Side-chain swaps in an antibody Fv against protein adenylyltransferase

Target, protein adenylyltransferase: MQTARVRTLEDVQKILRAHRKELSEKYGVKRIGVFGSYSRNEQRPDSDVDILVEFKQPVGLIEFIRLQKYLEELLGVRVDLVTKGALKRRIRERILKEVKYV

Starting Fv, with heavy chain (HC) and light chain (LC) each numbered sequentially: VH: EVQLVESGGGLVQPGGSLRLSCAASGFDFKNNLMNWVRQAPGKGLEWVGQINQEDLGGTTHYAESVKGRFTISRDDSKNSLYLQMNSLKTEDTAVYYCARIAVGSRKQKNYWGQGTTVTVSS VL: DIVMTQTPLSLSVTPGQPASISCKSSQSLLDKVYESLINWVLQKPGQSPQRLIYEVSRRASGVPDRFSGSGSGTDFTLKISRVEAEDVGVYYCMQLGDSFTFGQGTKLEIK

The two are predicted to dock like this:
Amino acid sequence: MQTARVRTLEDVQKILRAHRKELSEKYGVKRIGVFGSYSRNEQRPDSDVDILVEFKQPVGLIEFIRLQKYLEELLGVRVDLVTKGALKRRIRERILKEVKYV
Amino acid sequence: EVQLVESGGGLVQPGGSLRLSCAASGFDFKNNLMNWVRQAPGKGLEWVGQINQEDLGGTTHYAESVKGRFTISRDDSKNSLYLQMNSLKTEDTAVYYCARIAVGSRKQKNYWGQGTTVTVSS
Amino acid sequence: DIVMTQTPLSLSVTPGQPASISCKSSQSLLDKVYESLINWVLQKPGQSPQRLIYEVSRRASGVPDRFSGSGSGTDFTLKISRVEAEDVGVYYCMQLGDSFTFGQGTKLEIK
Repeated sequence: MQTARVRTLEDVQKILRAHRKELSEKYGVKRIGVFGSYSRNEQRPDSDVDILVEFKQPVGLIEFIRLQKYLEELLGVRVDLVTKGALKRRIRERILKEVKYV
Repeated sequence: EVQLVESGGGLVQPGGSLRLSCAASGFDFKNNLMNWVRQAPGKGLEWVGQINQEDLGGTTHYAESVKGRFTISRDDSKNSLYLQMNSLKTEDTAVYYCARIAVGSRKQKNYWGQGTTVTVSS
Repeated sequence: DIVMTQTPLSLSVTPGQPASISCKSSQSLLDKVYESLINWVLQKPGQSPQRLIYEVSRRASGVPDRFSGSGSGTDFTLKISRVEAEDVGVYYCMQLGDSFTFGQGTKLEIK
């Protein structure tokens, strides 16, 4: 049966920790964390989960989307997957300060 | 407001070269895969090639019809996309569009320029 | 290379009637990620192409619910439940990926 959809930061973190080995080995993830409304406990039922990812080596478009779809399957909600370089300069420091890594 | 403005089109003889530019504004250019698409007179859209964002490798891919003759580059500091066209043929005659084609998101929009015309004729 | 083949290439439709456009890929898409990258766009006369459908069946923001997409494997379909005068233009299916591929286009006209 499919995992129930996440509702809290703790739900997201628990699932990501449980899949850390696969994220690292299959998807090339070096570090992964939650930011945005979930990290501030301000999420609504229809909120996307904002996830910041760092890869061991650069990945292409298809591999990036494959990871995004995998995370959506695990979490039961839409995922806004973002790399560190994709953060706008003005808000990068704020987001990196608030991000909750697993 | 998002804008993509192409320039550099013109009349060129077969075998010649031409360099197109695309100036982008109003969106986060450096974090987007960018495309060139062309449309020959009376024909449909034809994808020319793409260039990925730098932090995802900056890789390029090209349609078979232009591979080896066209080169795509980008300058993120100038929010600019380029198409270097060499060994031009009459079948390269088209309006060339700079485009950001969204992948997967309901909120993302496709952005297209107005196009710049390339005519390859003797 | 993958070729996307549209049928029909031209439609002439009475206002209020349904329309359907088929798009076939020349080979089976590799997996669900590639399949999920099927898009439909509309190029109205004198305008840039606009996105209608992404991920096979999801409507882009602002697209009326009379547009719907479906399909899997090699066969994809765009349907318009009730054609309106503003729907005139050329419809393209496209497959996104390492290379982007457009179908030939389907010109829709009003009778």

All structures and binding effects here were predicted by computation, and none was measured experimentally.

Variant 1 swapped HC Leu56 to Met, and predicted affinity was essentially unchanged. Leucine had only grazed the target around Val59 and Phe64, whereas methionine settled against both. One flexible hydrophobic side chain apparently served as well as the other. The starting design remained the reference.

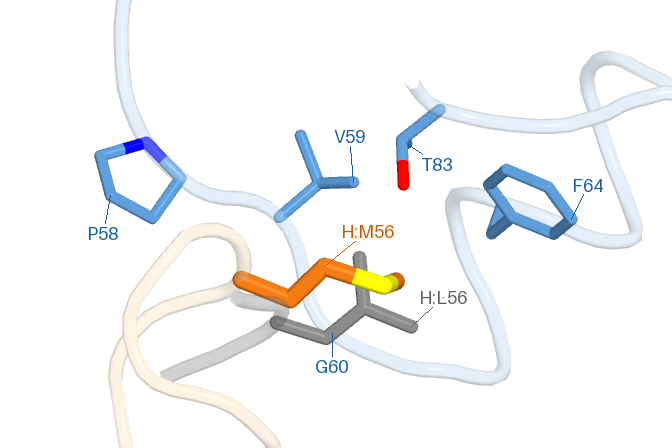
HC Leu56 to Met near target Val59, Gly60 and Phe64, with the old side chain gray, the new one orange and target residues blue. These views use one predicted model apiece and draw its polar contacts as dashes; the text follows the consensus of the predictions, so the two can differ.

Variant 2 combined HC Asn52 to Gln, HC Gly104 to Thr and LC Ser36 to Phe, for a predicted gain. Threonine met target Ile65, where glycine had made no lasting contact, and phenylalanine lay against target Lys69, which serine had only brushed. HC Gln52 stayed at the fringe of target Leu61. Added nonpolar contact along the target helix may have helped, though no swap was isolated. All three entered the new reference.

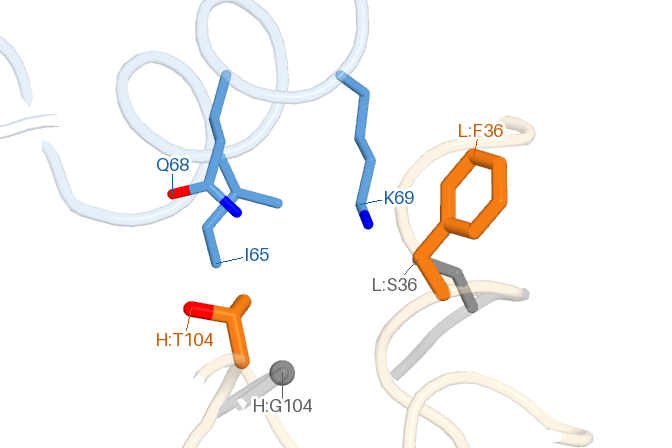
HC Gly104 to Thr and LC Ser36 to Phe, with target Ile65, Gln68 and Lys69.

Variant 3, HC Arg106 to Ser, was predicted to be harmless but no improvement, and was not kept. Arginine had formed a salt bridge with target Asp48 while sitting near the positive target Arg78. Serine gave up both attraction and repulsion, which may have roughly cancelled. HC Asp55 also gained a hydrogen bond to the backbone of target Gly85.

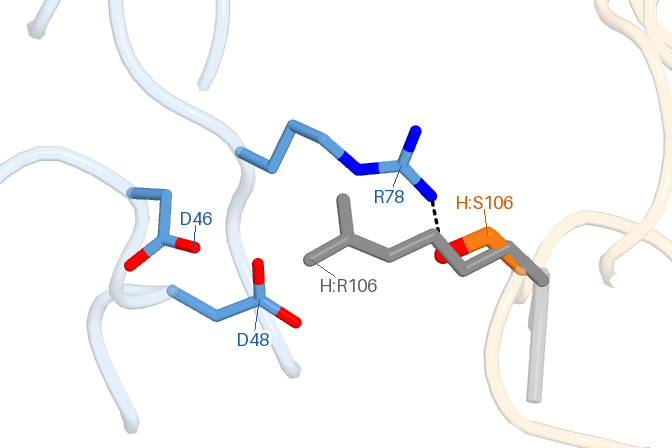
HC Arg106 to Ser, with target Asp46, Asp48 and Arg78.

Variant 4 carried HC Leu56 to Val, LC Tyr34 to Ile and LC Phe36 to Tyr. Predicted affinity fell sharply. In the reference, the leucine had rested on target Leu61 and Phe64, the tyrosine on target Ile62 and the phenylalanine on target Lys69. The variant could not be placed reliably, so disrupted packing was only a possible explanation.

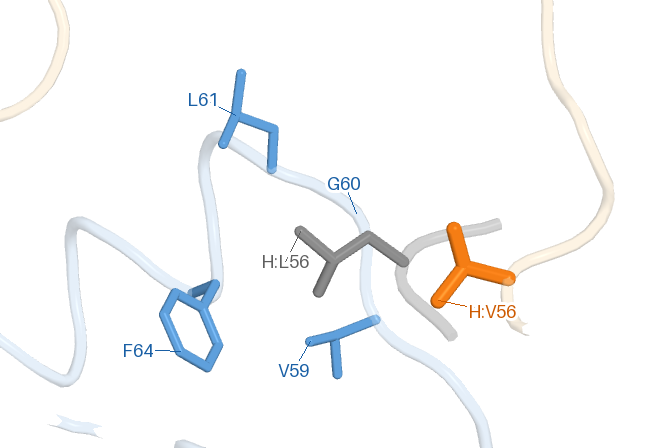
HC Leu56 to Val, overlaid on the reference pose, with target Leu61 and Phe64.

Variant 5 returned HC Thr104 to Gly and added LC Leu29 to His and LC Leu96 to Val. The calculation was indifferent, and the reference stood. The contact with target Ile65 from HC position 104 disappeared, and neither LC position engaged the target before or after. This suggested that the threonine was dispensable, unless the other swaps compensated.

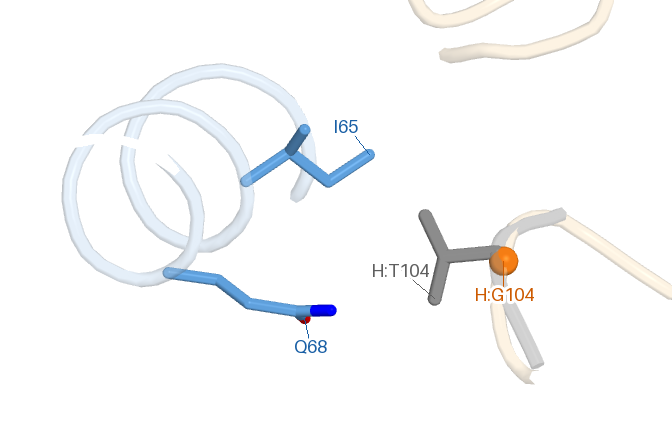
HC Thr104 to Gly, with target Ile65 and Gln68.

Variant 6, with HC Asp55 to Leu, HC Leu56 to Ile and HC Arg106 to Asn, was strongly disfavored by the calculation. No dependable binding geometry emerged. A leucine side chain could not replace the aspartate's hydrogen bond to target Thr83, and branched isoleucine may have fitted poorly against target Leu61 and Phe64. Since HC Arg106 had been replaceable by serine, suspicion fell mainly on the other two swaps.

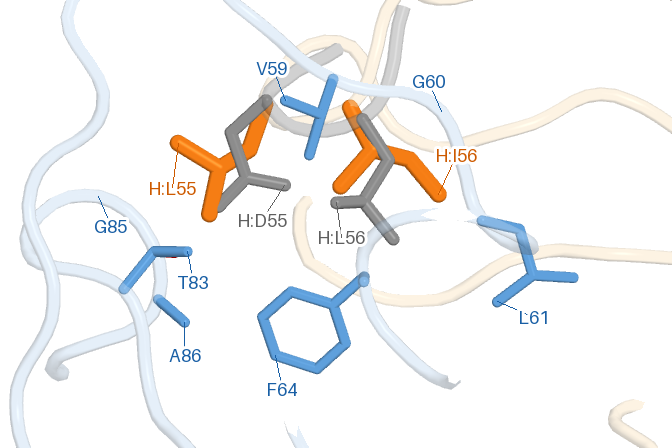
HC Asp55 to Leu and HC Leu56 to Ile, overlaid on the reference pose, with target Leu61, Phe64 and Thr83.

Variant 7 swapped LC Val33 to Ile and left predicted affinity about level. Isoleucine kept valine's contacts with target Ile65 and Arg66 and also reached target Lys69. The site seemed to accommodate the extra carbon without rewarding it, and valine was retained.

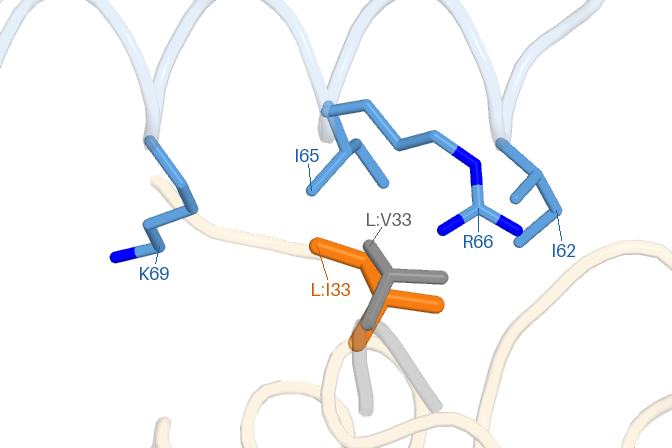
LC Val33 to Ile, with target Ile62, Ile65, Arg66 and Lys69.

Variant 8 swapped LC Val33 to Gln, and predicted affinity decreased. Valine's packing against target Ile65 and Arg66 gave way to glancing contact with target Ile62 and Arg66, and the salt bridge from LC Asp31 to target Arg66 was lost. New contacts by HC Gln52 and LC Phe36 evidently did not compensate. Taken with the isoleucine result, this pointed to a preference for a nonpolar side chain here.

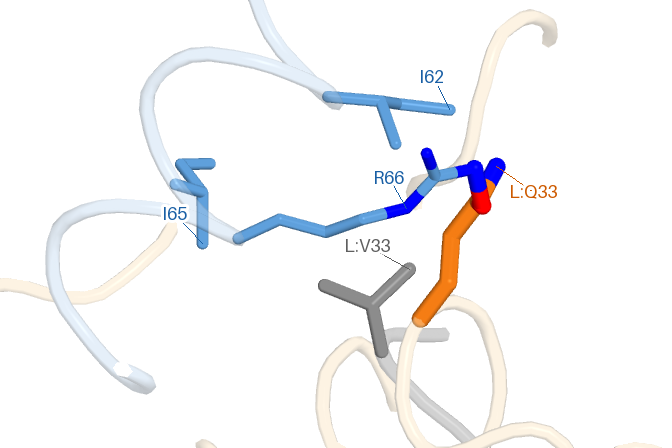
LC Val33 to Gln, with target Ile62, Ile65 and Arg66.

Variant 9, LC Asp31 to Leu, was predicted to be harmful. Aspartate had paired with target Arg66, which uncharged leucine could not do. The variant's placement was too uncertain to show whether that salt bridge or some effect on the loop accounted for the loss.

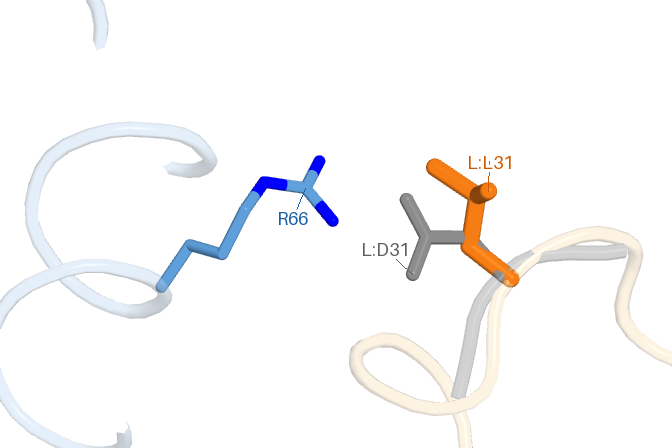
LC Asp31 to Leu, overlaid on the reference pose, with target Arg66.

Variant 10 brought together HC Asn110 to Asp, LC Tyr34 to Glu and LC Arg58 to Ile. Predicted affinity rose, and this became the reference. The arginine had sat close to target Lys69 and Arg78, while isoleucine stayed clear of the target. Glutamate touched target Ile62 more lightly than tyrosine had, and HC position 110 remained out of contact. Each swap made the Fv more negative, which plausibly suited this basic surface. HC Gln52 and HC Lys30 gained hydrogen bonds to the backbone of target Leu61 and Gly85, respectively. The LC Asp31 salt bridge vanished, so it was apparently not essential.

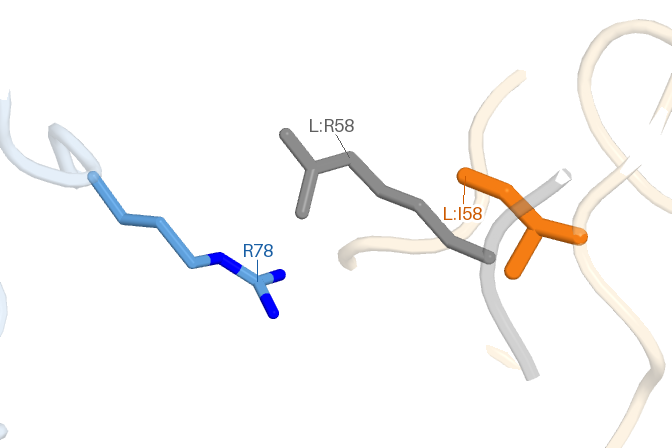
LC Arg58 to Ile, with target Arg78.

Variant 11 made the swaps HC Val103 to Asp, HC Ser105 to Thr and LC Gly97 to Asp, for a large predicted loss. Valine had leaned on target Leu61, glycine had skimmed target Leu61 and Ile62, and serine had skimmed target Arg78. The new contacts could not be modelled with confidence, but forcing carboxylates against a hydrophobic patch was a likely cost.

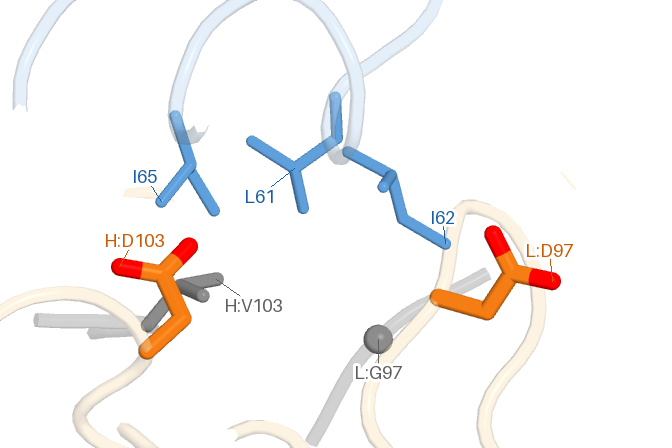
LC Gly97 to Asp and HC Val103 to Asp, with target Leu61, Ile62 and Ile65.

Variant 12 contained HC Asp28 to Ser, HC Asp55 to Thr and HC Leu56 to Tyr. Predicted affinity decreased steeply. Threonine lost the aspartate's hold on target Thr83 and Gly85 and lay loosely by target Pro58 and Val59. HC Lys30 and HC Asn31 also lost their hydrogen bonds to the target backbone. Tyrosine preserved the packing on target Leu61 and Phe64, and serine gave up only a faint contact with target Lys88, so the disrupted polar contacts seemed the likelier cause.

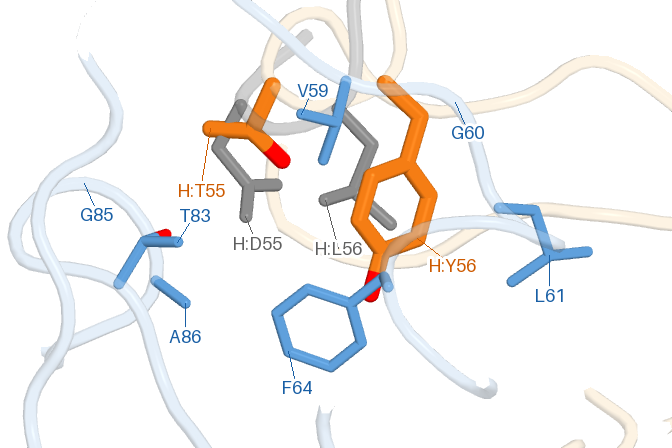
HC Leu56 to Tyr and HC Asp55 to Thr, with target Leu61, Phe64, Thr83 and Gly85.

Variant 13, comprising HC Leu33 to Ile, HC Arg106 to Leu and LC Glu55 to Asp, was disfavored by the calculation. HC Ile33 sat more firmly on target Leu61, and LC Asp55 kept the salt bridge to target Lys69 while adding one to target Arg78. HC Leu106 lay against that arginine but surrendered salt bridges to target Asp48 and Glu72 and a hydrogen bond to the backbone of target Val79. HC Lys30 and HC Gln52 lost hydrogen bonds too. These polar losses may have outweighed the additions.

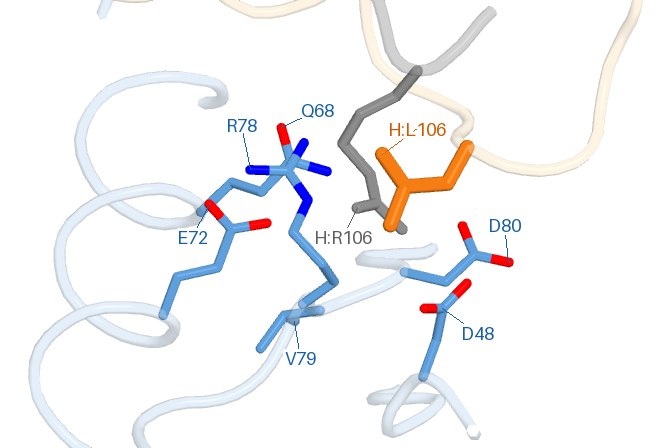
HC Arg106 to Leu, with target Asp48, Glu72, Arg78 and Val79.

Variant 14 swapped HC Lys30 to Ser, LC Leu29 to Tyr and LC Asp98 to Glu, and predicted affinity fell. Serine removed a positive charge near target Arg92, but also the hydrogen bond to target Gly85. LC position 29 stayed off the target, and LC position 98 stayed marginal. HC Asn31 and HC Gln52 lost their hydrogen bonds to the target backbone, perhaps costing more than the restored LC Asp31 salt bridge returned.

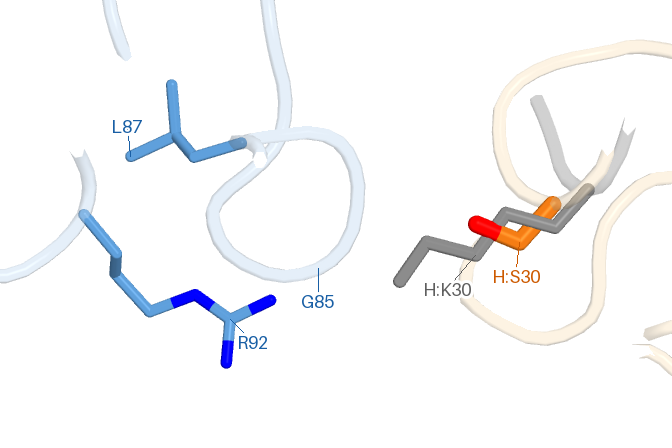
HC Lys30 to Ser, with target Gly85, Leu87 and Arg92.

Variant 15 joined HC Asp55 to Asn, HC Leu56 to Arg and HC Arg106 to Lys, a set predicted to be very harmful. It yielded no trustworthy complex. Arginine put a charge where leucine had covered target Leu61 and Phe64, a plausible mismatch. Asparagine also altered the partner of target Thr83, and lysine that of target Asp48 and Glu72, so the effects could not be separated.

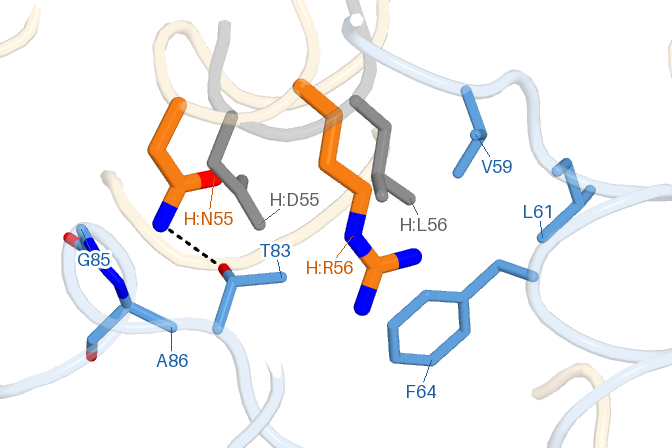
HC Leu56 to Arg and HC Asp55 to Asn, with target Leu61, Phe64 and Thr83.

Variant 16, HC Phe29 to Val, gave a large predicted gain and became the reference. Neither residue made persistent contact with the target, so direct contacts did not explain it. Nearby, HC Asn31 moved its hydrogen bond from the backbone of target Ala86 to that of Gly85, where HC Asp55 gained one too. HC Lys30 released target Gly85 and no longer crowded target Arg92. The smaller side chain may have let the loop settle differently.

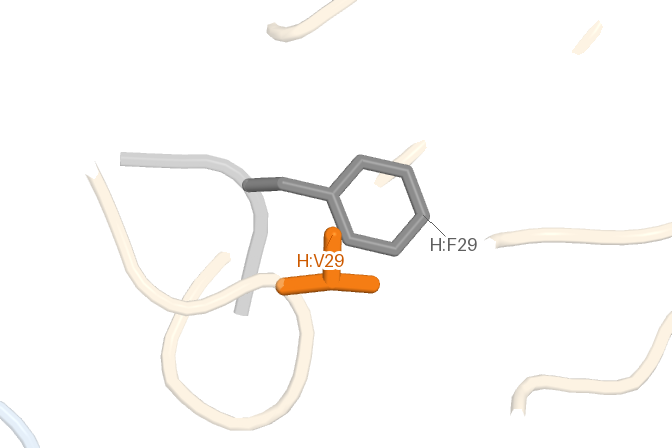
HC Phe29 to Val, with no target residue near enough to be drawn.

Variant 17 introduced HC Gly57 to Pro, HC Thr104 to Asp and HC Arg106 to Leu. The calculation strongly disfavored it. Proline made closer contact with target Pro58, but neighboring HC Leu56 lost its main-chain hydrogen bond with target Gly60. Aspartate kept threonine's hydrogen bond to target Gln68 without its packing on Ile65, and leucine traded the salt bridge to target Asp48 for contact with Arg78 and Asp80. A constrained backbone and a charge beside the hydrophobic patch may both have contributed.

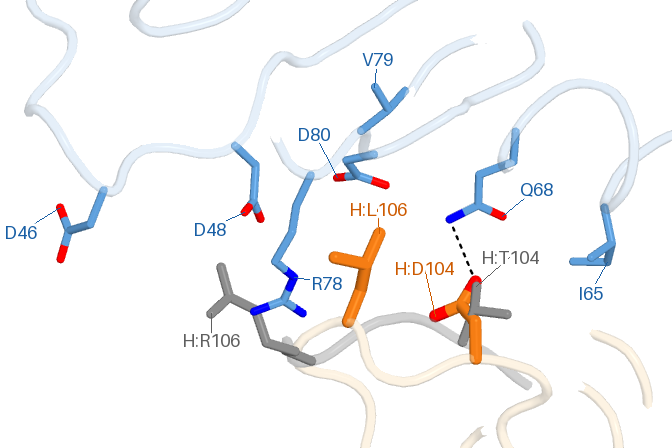
HC Arg106 to Leu and HC Thr104 to Asp, with target Asp48, Ile65, Gln68 and Arg78.

The best design overall was variant 16, with predicted affinity far above the start and a confidently modelled interface. Its swaps had installed HC Val29, Gln52, Thr104 and Asp110, and LC Glu34, Phe36 and Ile58.

Final Fv: VH: EVQLVESGGGLVQPGGSLRLSCAASGFDVKNNLMNWVRQAPGKGLEWVGQIQQEDLGGTTHYAESVKGRFTISRDDSKNSLYLQMNSLKTEDTAVYYCARIAVTSRKQKDYWGQGTTVTVSS VL: DIVMTQTPLSLSVTPGQPASISCKSSQSLLDKVEEFLINWVLQKPGQSPQRLIYEVSIRASGVPDRFSGSGSGTDFTLKISRVEAEDVGVYYCMQLGDSFTFGQGTKLEIK

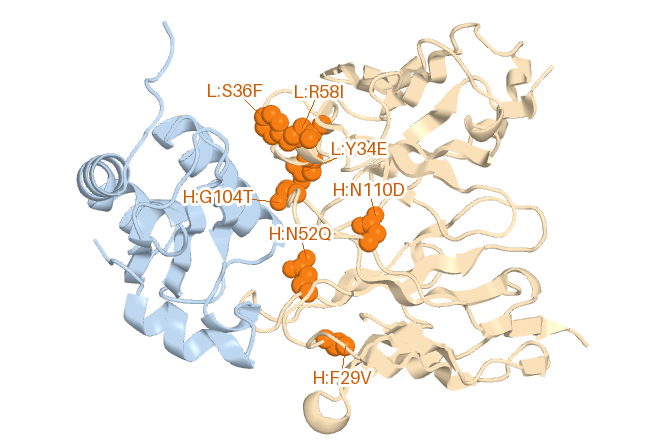
The whole final complex, with the target pale blue, the Fv pale orange and side chains that differ from the start as orange spheres.

The predictions favored nonpolar cover for the target's helical patch of Leu61, Ile62, Phe64 and Ile65, supplied by HC Leu56, HC Val103, LC Val33 and LC Leu37, with LC Phe36 alongside on target Lys69. Methionine was tolerated at HC 56 and isoleucine at LC 33. Around that patch they favored hydrogen bonds from HC Asp55 to target Thr83 and Gly85, HC Asn31 to target Gly85, HC Gln52 to target Leu61, and the HC Leu56 backbone to target Gly60. They also favored designs with an acid at LC 55 facing target Lys69 and Arg78, no positive charge at LC 58, aspartate over leucine at LC 31, and valine over phenylalanine at HC 29, behind the interface.

The calculation disfavored glutamine at LC 33. On the less direct evidence of combined swaps, it also argued against replacing HC Asp55, putting proline at HC 57 or leucine at HC 106, and placing charges against the hydrophobic patch from HC 56, HC 103, HC 104 or LC 97. Added negative charge appeared to suit the rim of this site but not its center.